Biochemist: The target is the soluble secreted antigen MPT53, from Actinomycetes.

Target sequence: MLLAVLLIAGCGSRTPAEGTQLDFTAQTLDGRPFSGASLAGRPAVLWFWAPWCPTCQKEAPLVAQVAAANPAVTFVGVGARDQPDALQEFAAKYGVEGFTELADTDAAVWARFGVTRQPAYAFISPGGEVEVVKGSLSEAELSARVQALKNS

Starting minibinder: SIIIILTAIQRELQERIQRTKDFYKDLKEYSKENPDNEEFQKGFPRRARDTLRKIFILQIQLNIVNILLALA

A model of the two together, with the target as the first chain:
Amino acid sequence: MLLAVLLIAGCGSRTPAEGTQLDFTAQTLDGRPFSGASLAGRPAVLWFWAPWCPTCQKEAPLVAQVAAANPAVTFVGVGARDQPDALQEFAAKYGVEGFTELADTDAAVWARFGVTRQPAYAFISPGGEVEVVKGSLSEAELSARVQALKNS
Amino acid sequence: SIIIILTAIQRELQERIQRTKDFYKDLKEYSKENPDNEEFQKGFPRRARDTLRKIFILQIQLNIVNILLALA
Repeated sequence: MLLAVLLIAGCGSRTPAEGTQLDFTAQTLDGRPFSGASLAGRPAVLWFWAPWCPTCQKEAPLVAQVAAANPAVTFVGVGARDQPDALQEFAAKYGVEGFTELADTDAAVWARFGVTRQPAYAFISPGGEVEVVKGSLSEAELSARVQALKNS
Repeated sequence: SIIIILTAIQRELQERIQRTKDFYKDLKEYSKENPDNEEFQKGFPRRARDTLRKIFILQIQLNIVNILLALA
């Protein structure tokens, strides 16, 4: 218990006085560390999903297709609301292992972006400006926002 | 000082507990709203149990930190 408390504090939140929405750490689905700061300097899209969500299941191949078509944009999936093995199973089953996937089992990344319900997207400009879109996007809507992000 | 460190740990545990409680509330609400989602409903008892266990463990950790602060 005490060791877990100390580890949480060591990996925990920073003071808000200096924080940005990209000032976070997380783990990938396969347990590697990920820094939100690594998203700076390039256009990025975060896609928030849950493995049991039918809309997320339908969207996954579309997100993968848009990500593959736009290699200049960093795509990061942010899976939550289930255990890591269920998140891994979703990513494999629905074909979204082609870009970084985060295991946000504590919903800390979701909360940082104000996301409470799947699906959702965060569009991050190279300068660090963030627009959060709550809800589903069609392939055409996602592609249009990605093109706008590349031109920002 | 040790008090500054323990206070930071206390705040982090309080925030994590609240996020986990909010997640549990959303799981229950989603279950009520989506009775026909068989994949979700099949896994709901496990997800609910695991989330409640996490809240319980975090609460124990917070209680320990509160005791340590009281002794400092």

Structural biologist: Every structure and binding change here is a computed prediction, not a measurement.

Biochemist: The first step changes the binder by F40->H. What happens?

Structural biologist: F40, on helix 2, rests against target W52. The variant ranks better and becomes the reference, the design that later changes build on. Histidine still meets W52, but the binder shifts: its F23 gains target A107, W110 and T116, while its E29 loses a salt bridge to target R117. The benefit may come from this repositioning.

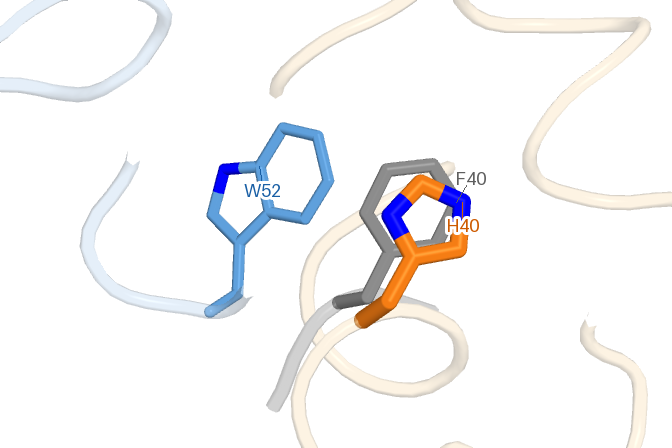
F40->H beside target W52, with the old side chain gray, the new one orange and target residues blue. Only one of the repeated predictions is pictured each time, with dashes for its possible hydrogen bonds; some don't hold up in repeat predictions, and the text doesn't count them.

Biochemist: What about I9->V, on helix 1?

Structural biologist: I9 has no lasting contact with the target. The change is predicted to be harmless but no improvement, so the reference stays. Although the pose moves, valine finds no steady partner either, which may be why trimming this side chain matters little.

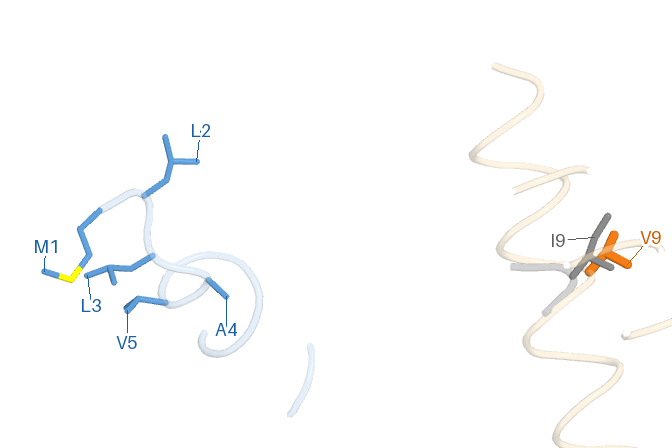
I9->V with target residues M1 through V5.

Biochemist: And F23->Q together with Y30->F?

Structural biologist: Both sit on helix 1. F23 lies against target R81, A107, W110 and T116, with a backbone hydrogen bond to R81, while Y30 touches target W52 and R117. The pair ranks worse. Glutamine keeps only the packing against R81, and F30 trades R117 for target P54. Binder N37 also loses its hydrogen bond to the W52 backbone. Removing the broad aromatic contact at 23 is a plausible cause, though the changes aren't separated.

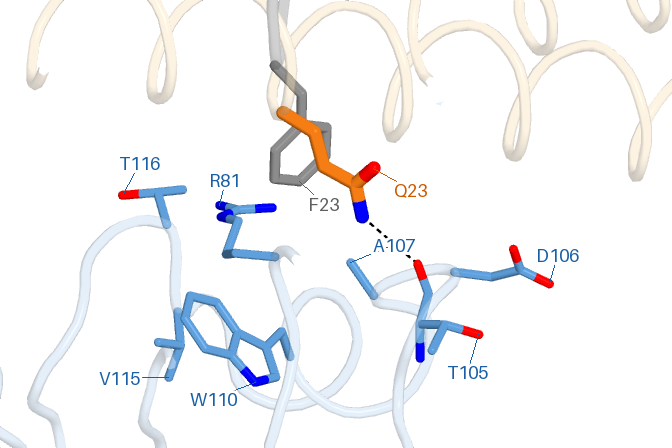
F23->Q among target residues including R81, A107, W110 and T116.

Biochemist: Suppose F23->S is combined with R47->K.

Structural biologist: F23 occupies that same patch, and R47, on helix 2, leans on target W52 and forms a salt bridge with target D82. This is expected to be a far weaker binder. It has no reliable placement, so its contacts can't be read. Serine lacks the ring's surface, and lysine keeps the charge without arginine's flat hydrogen-bonding group; either could matter.

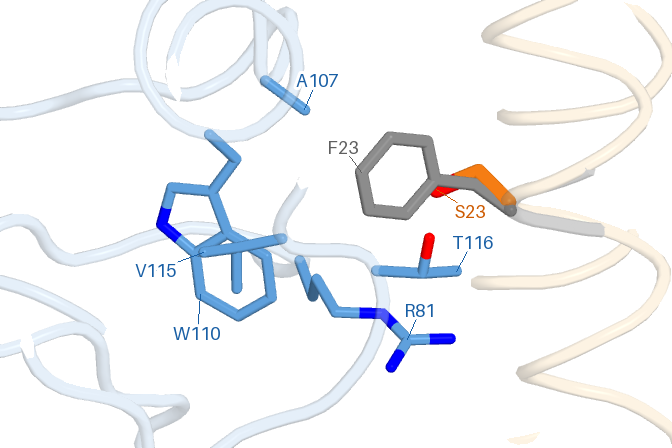
F23->S laid onto the earlier design's pose, near target R81, A107, W110 and T116.

Biochemist: How do R46->W and V65->T fare?

Structural biologist: On helix 2, R46 pairs with target D82, while V65 has no steady partner on the target. The variant ranks far lower, and how it would sit is uncertain. Losing a positive charge beside an aspartate seems the likelier cause, although threonine could also disturb the helix.

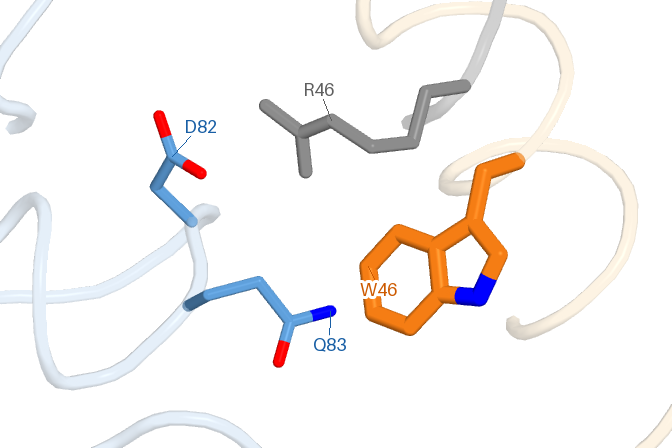
R46->W with target D82 and Q83.

Biochemist: What comes of R47->M with L62->Y?

Structural biologist: R47 contacts target W52 and D82; L62, farther along helix 2, makes no consistent contact. Together the changes are expected to hurt greatly. No dependable bound arrangement emerges. Methionine cannot form the salt bridge, which could explain it, but the tyrosine may contribute.

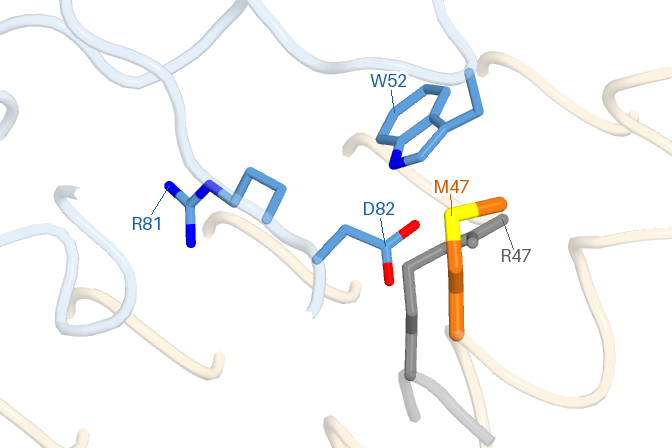
R47->M with target W52, R81 and D82.

Biochemist: On helix 1, what do Q10->G and E33->Y do?

Structural biologist: Q10 touches target L2, and E33 forms a salt bridge with target R117. The combination is predicted to be very harmful, and the binder's position is unresolved. Glycine tends to loosen helices and tyrosine removes the charge, so both are suspects.

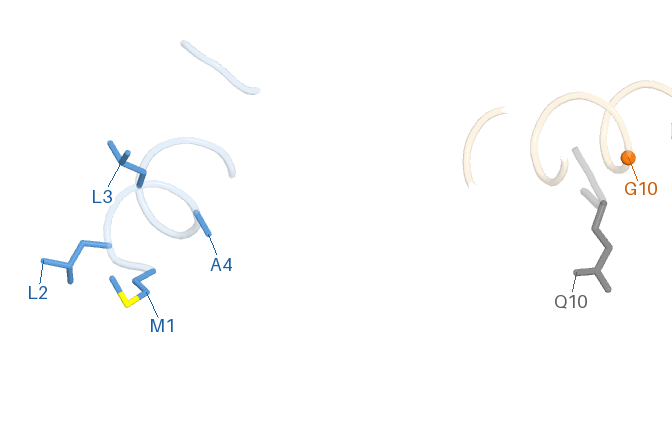
Q10->G with target residues M1 through A4.

Biochemist: And L27->F alone?

Structural biologist: L27, on helix 1, sits against target W52. The variant ranks far worse. Without a trustworthy pose, contacts can't explain why, but a bulky, rigid ring may not fit at this position.

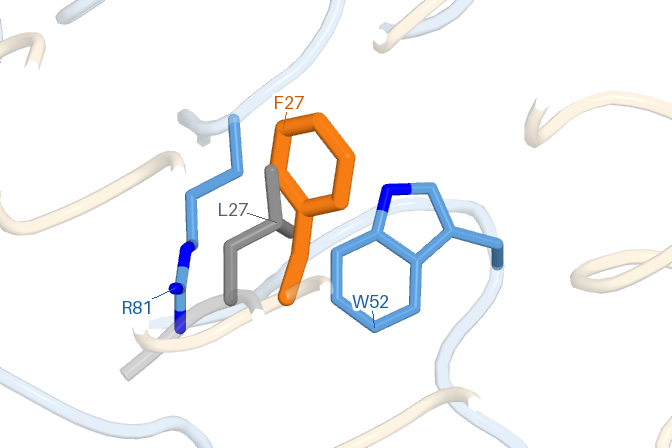
L27->F with target W52 and R81.

Biochemist: What does L69->V do?

Structural biologist: L69, near the end of helix 2, has no stable contact with the target. The design ranks about the same, leaving the reference as it is. The pose shifts, but valine also stays unengaged, suggesting this position contributes little.

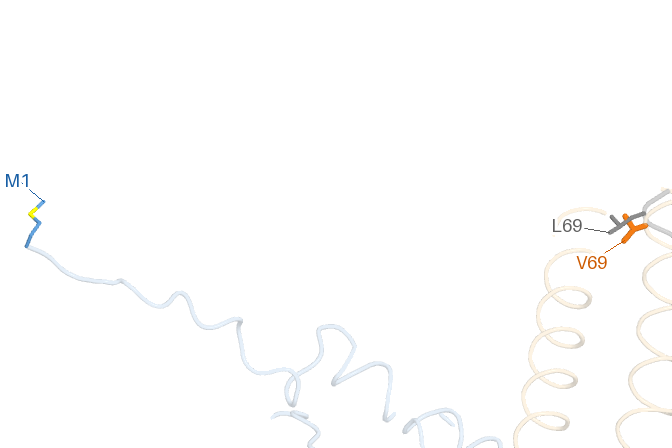
L69->V with target M1.

Biochemist: How about R11->L with L27->D?

Structural biologist: On helix 1, R11 touches target L2 and L27 touches target W52. This is expected to be a stronger binder, and both changes join H40 in the reference. L11 has no steady contact, and D27 only grazes target W52 and R81. As the binder moves, its R19 gains packing and a hydrogen bond at target A107, and its R46 gains a salt bridge to target D85, though some packing around target T116 and R117 goes. Aspartate may suit the nearby positive R81, but neither change can be credited alone.

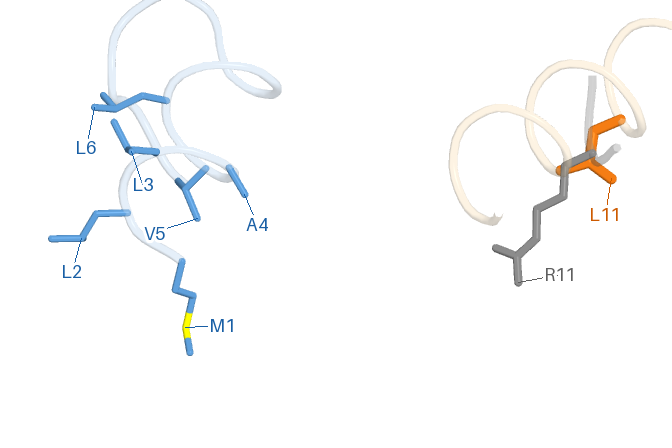
R11->L with target residues M1 through L6.

Biochemist: What follows from R19->L?

Structural biologist: R19, on helix 1, hydrogen-bonds to the backbone of target D106 and A107 and lies against A107 and A111. The change is expected to hurt. Leucine still touches both alanines, but its side chain cannot donate hydrogen bonds, so packing alone appears insufficient here.

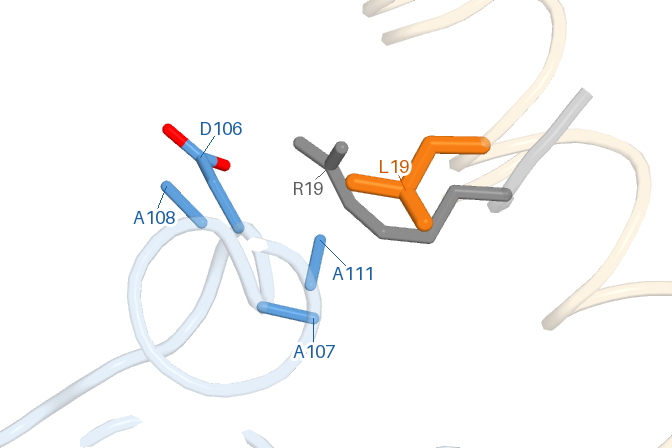
R19->L with target D106, A107, A108 and A111.

Biochemist: And D27->M?

Structural biologist: D27 makes only glancing contact with target W52 and R81. Methionine ranks far lower. It just brushes R81, and binder R19 and R46 lose their bonds to target A107 and D85, respectively, even as binder E33 gains a salt bridge to target R117. Taken with the phenylalanine result, this suggests a short acidic side chain suits the site better than a long or bulky nonpolar one.

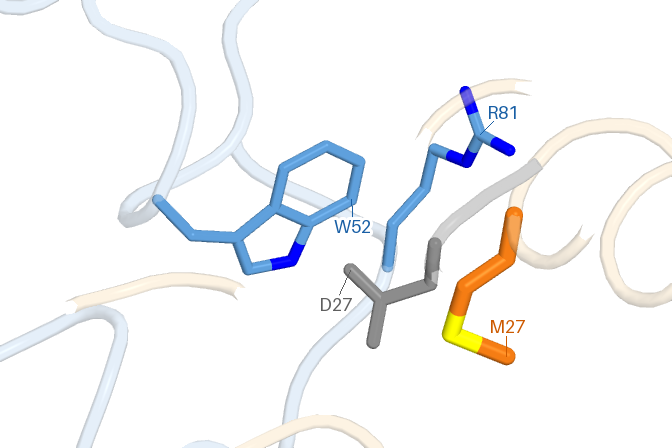
D27->M with target W52 and R81.

Biochemist: Next door, what about D26->T?

Structural biologist: D26 forms salt bridges with target R81 and R117. The variant is expected to be a weaker binder. Threonine hydrogen-bonds to R81 but offers neither arginine a countercharge, which probably contributes. Binder R19 also loses its hydrogen bond to target A107.

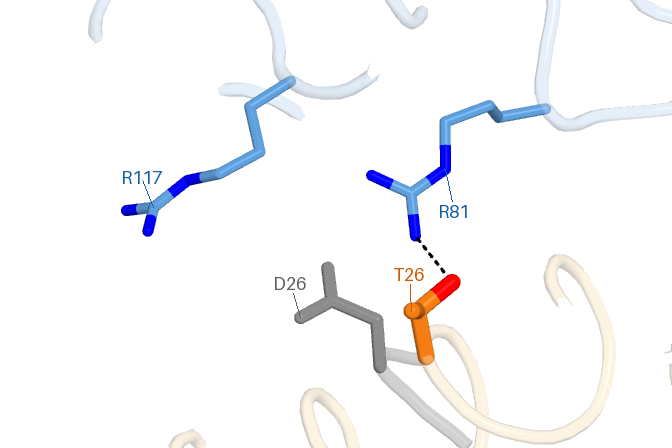
D26->T with target R81 and R117.

Biochemist: How does R19->N do alongside E39->P?

Structural biologist: R19 holds the target backbone at D106 and A107, while E39, on helix 2, touches target W52 and hydrogen-bonds to target Q57. The pair ranks far worse. Asparagine scarcely reaches target A107 and A111, and proline keeps W52 but loses Q57. Shorter reach, the missing hydrogen bond and proline's backbone constraint could all play a part.

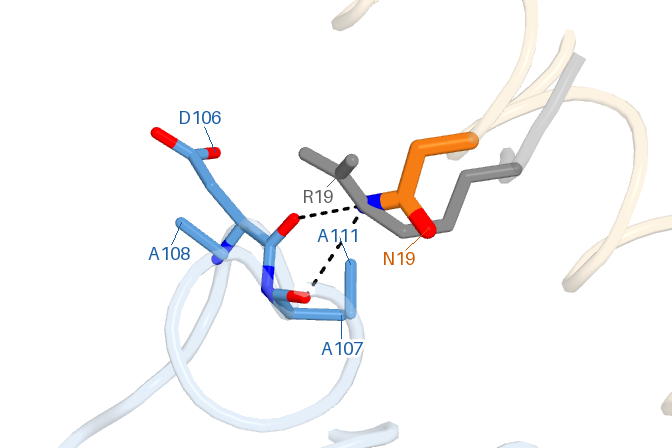
R19->N with target D106, A107, A108 and A111.

Biochemist: And R19->S with R47->L?

Structural biologist: R19 has those same backbone bonds, and R47 both rests on target D82 and pairs with its charge. Replacing them is predicted to be very harmful. No convincing placement remains, plausibly because both helices lose a polar anchor at once.

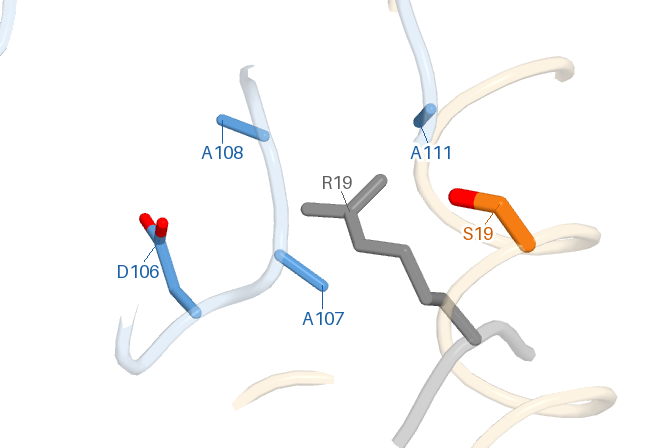
R19->S with target D106, A107, A108 and A111.

Biochemist: What happens with T51->R?

Structural biologist: T51, on helix 2, has no persistent target contact. The change is predicted to be helpful and enters the reference. The new arginine lies close to target R81, a like charge, while binder D26 loses its salt bridge to R81 and binder F23 loses touch with target T116. These contacts don't explain the gain.

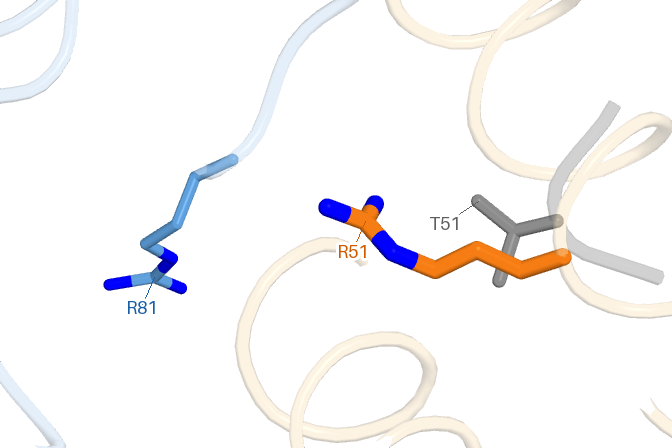
T51->R with target R81.

Biochemist: What about F23->I?

Structural biologist: F23 now nestles against target R81, A107 and W110. Isoleucine ranks lower. It only skims target R81, D106 and A107, and binder R19 loses its hydrogen bond to A107. Being hydrophobic is apparently not enough; the ring's reach and flat shape seem to matter.

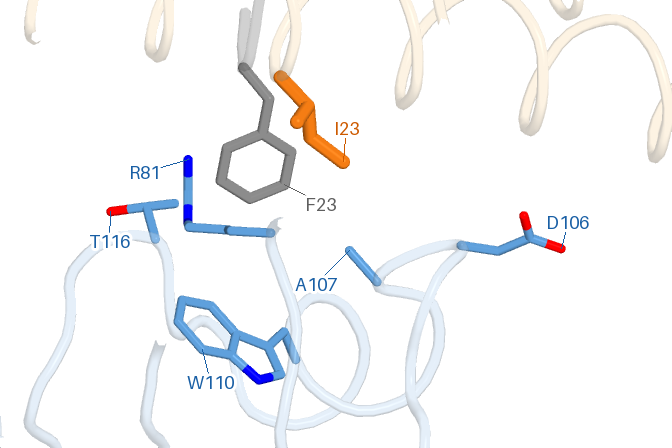
F23->I with target R81, D106, A107, W110 and T116.

Biochemist: And N37->D?

Structural biologist: N37, in the loop between the helices, hydrogen-bonds to the backbone of target W52. The change is expected to hurt a great deal. Aspartate loses that bond and hardly reaches target P54. Binder Y30 loses W52 and binder E39 loses target Q57, while salt bridges rearrange, with gains at binder D26. The likely reason is that asparagine's amide can donate a hydrogen bond, whereas a carboxylate cannot.

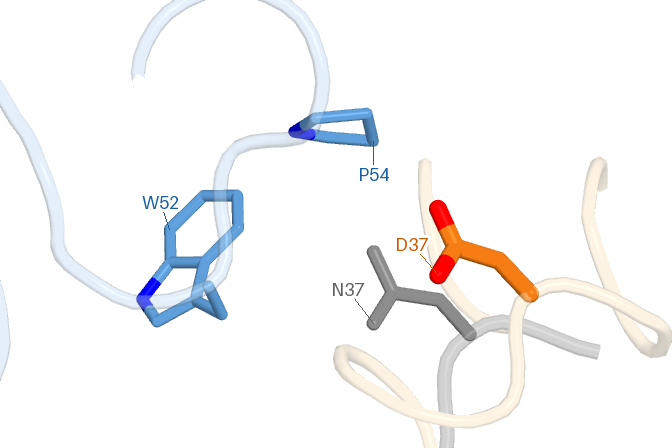
N37->D with target W52 and P54.

Biochemist: Which design is best overall?

Structural biologist: The one carrying R11->L, L27->D, F40->H and T51->R. It ranks far better than the start, and its interface is predicted with confidence.

Final sequence: SIIIILTAIQLELQERIQRTKDFYKDDKEYSKENPDNEEHQKGFPRRARDRLRKIFILQIQLNIVNILLALA

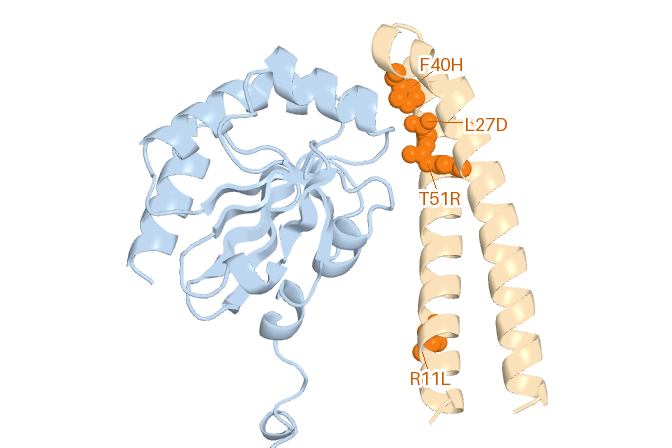
The whole final complex, with the target pale blue, the binder pale orange and side chains that differ from the start as orange spheres.

Biochemist: So what does this target want from a binder?

Structural biologist: On helix 1, the predictions favor phenylalanine at 23 against target R81, A107 and W110, and arginine at 19 to reach the target backbone at D106 and A107. They also favor aspartates at binder positions 26 and 27, near R81, though neither holds a steady contact in the final complex. Target W52 is surrounded by binder Y30, E39 and H40, with asparagine preferred at 37 to bond to its backbone.

The target's acidic residues are met by positive side chains: binder R46 pairs with D85, binder R47 with D82, and binder R16 and K54 with D106. That evidence is softer, since 46 and 47 change only in combinations, and 16 and 54 never change. Arginine is favored over threonine at 51 for no evident reason.

The predictions argue against shrinking the binder's side chains at 19 or 23, putting phenylalanine or methionine at 27, neutralizing 26, or replacing the amide at 37 with an acid.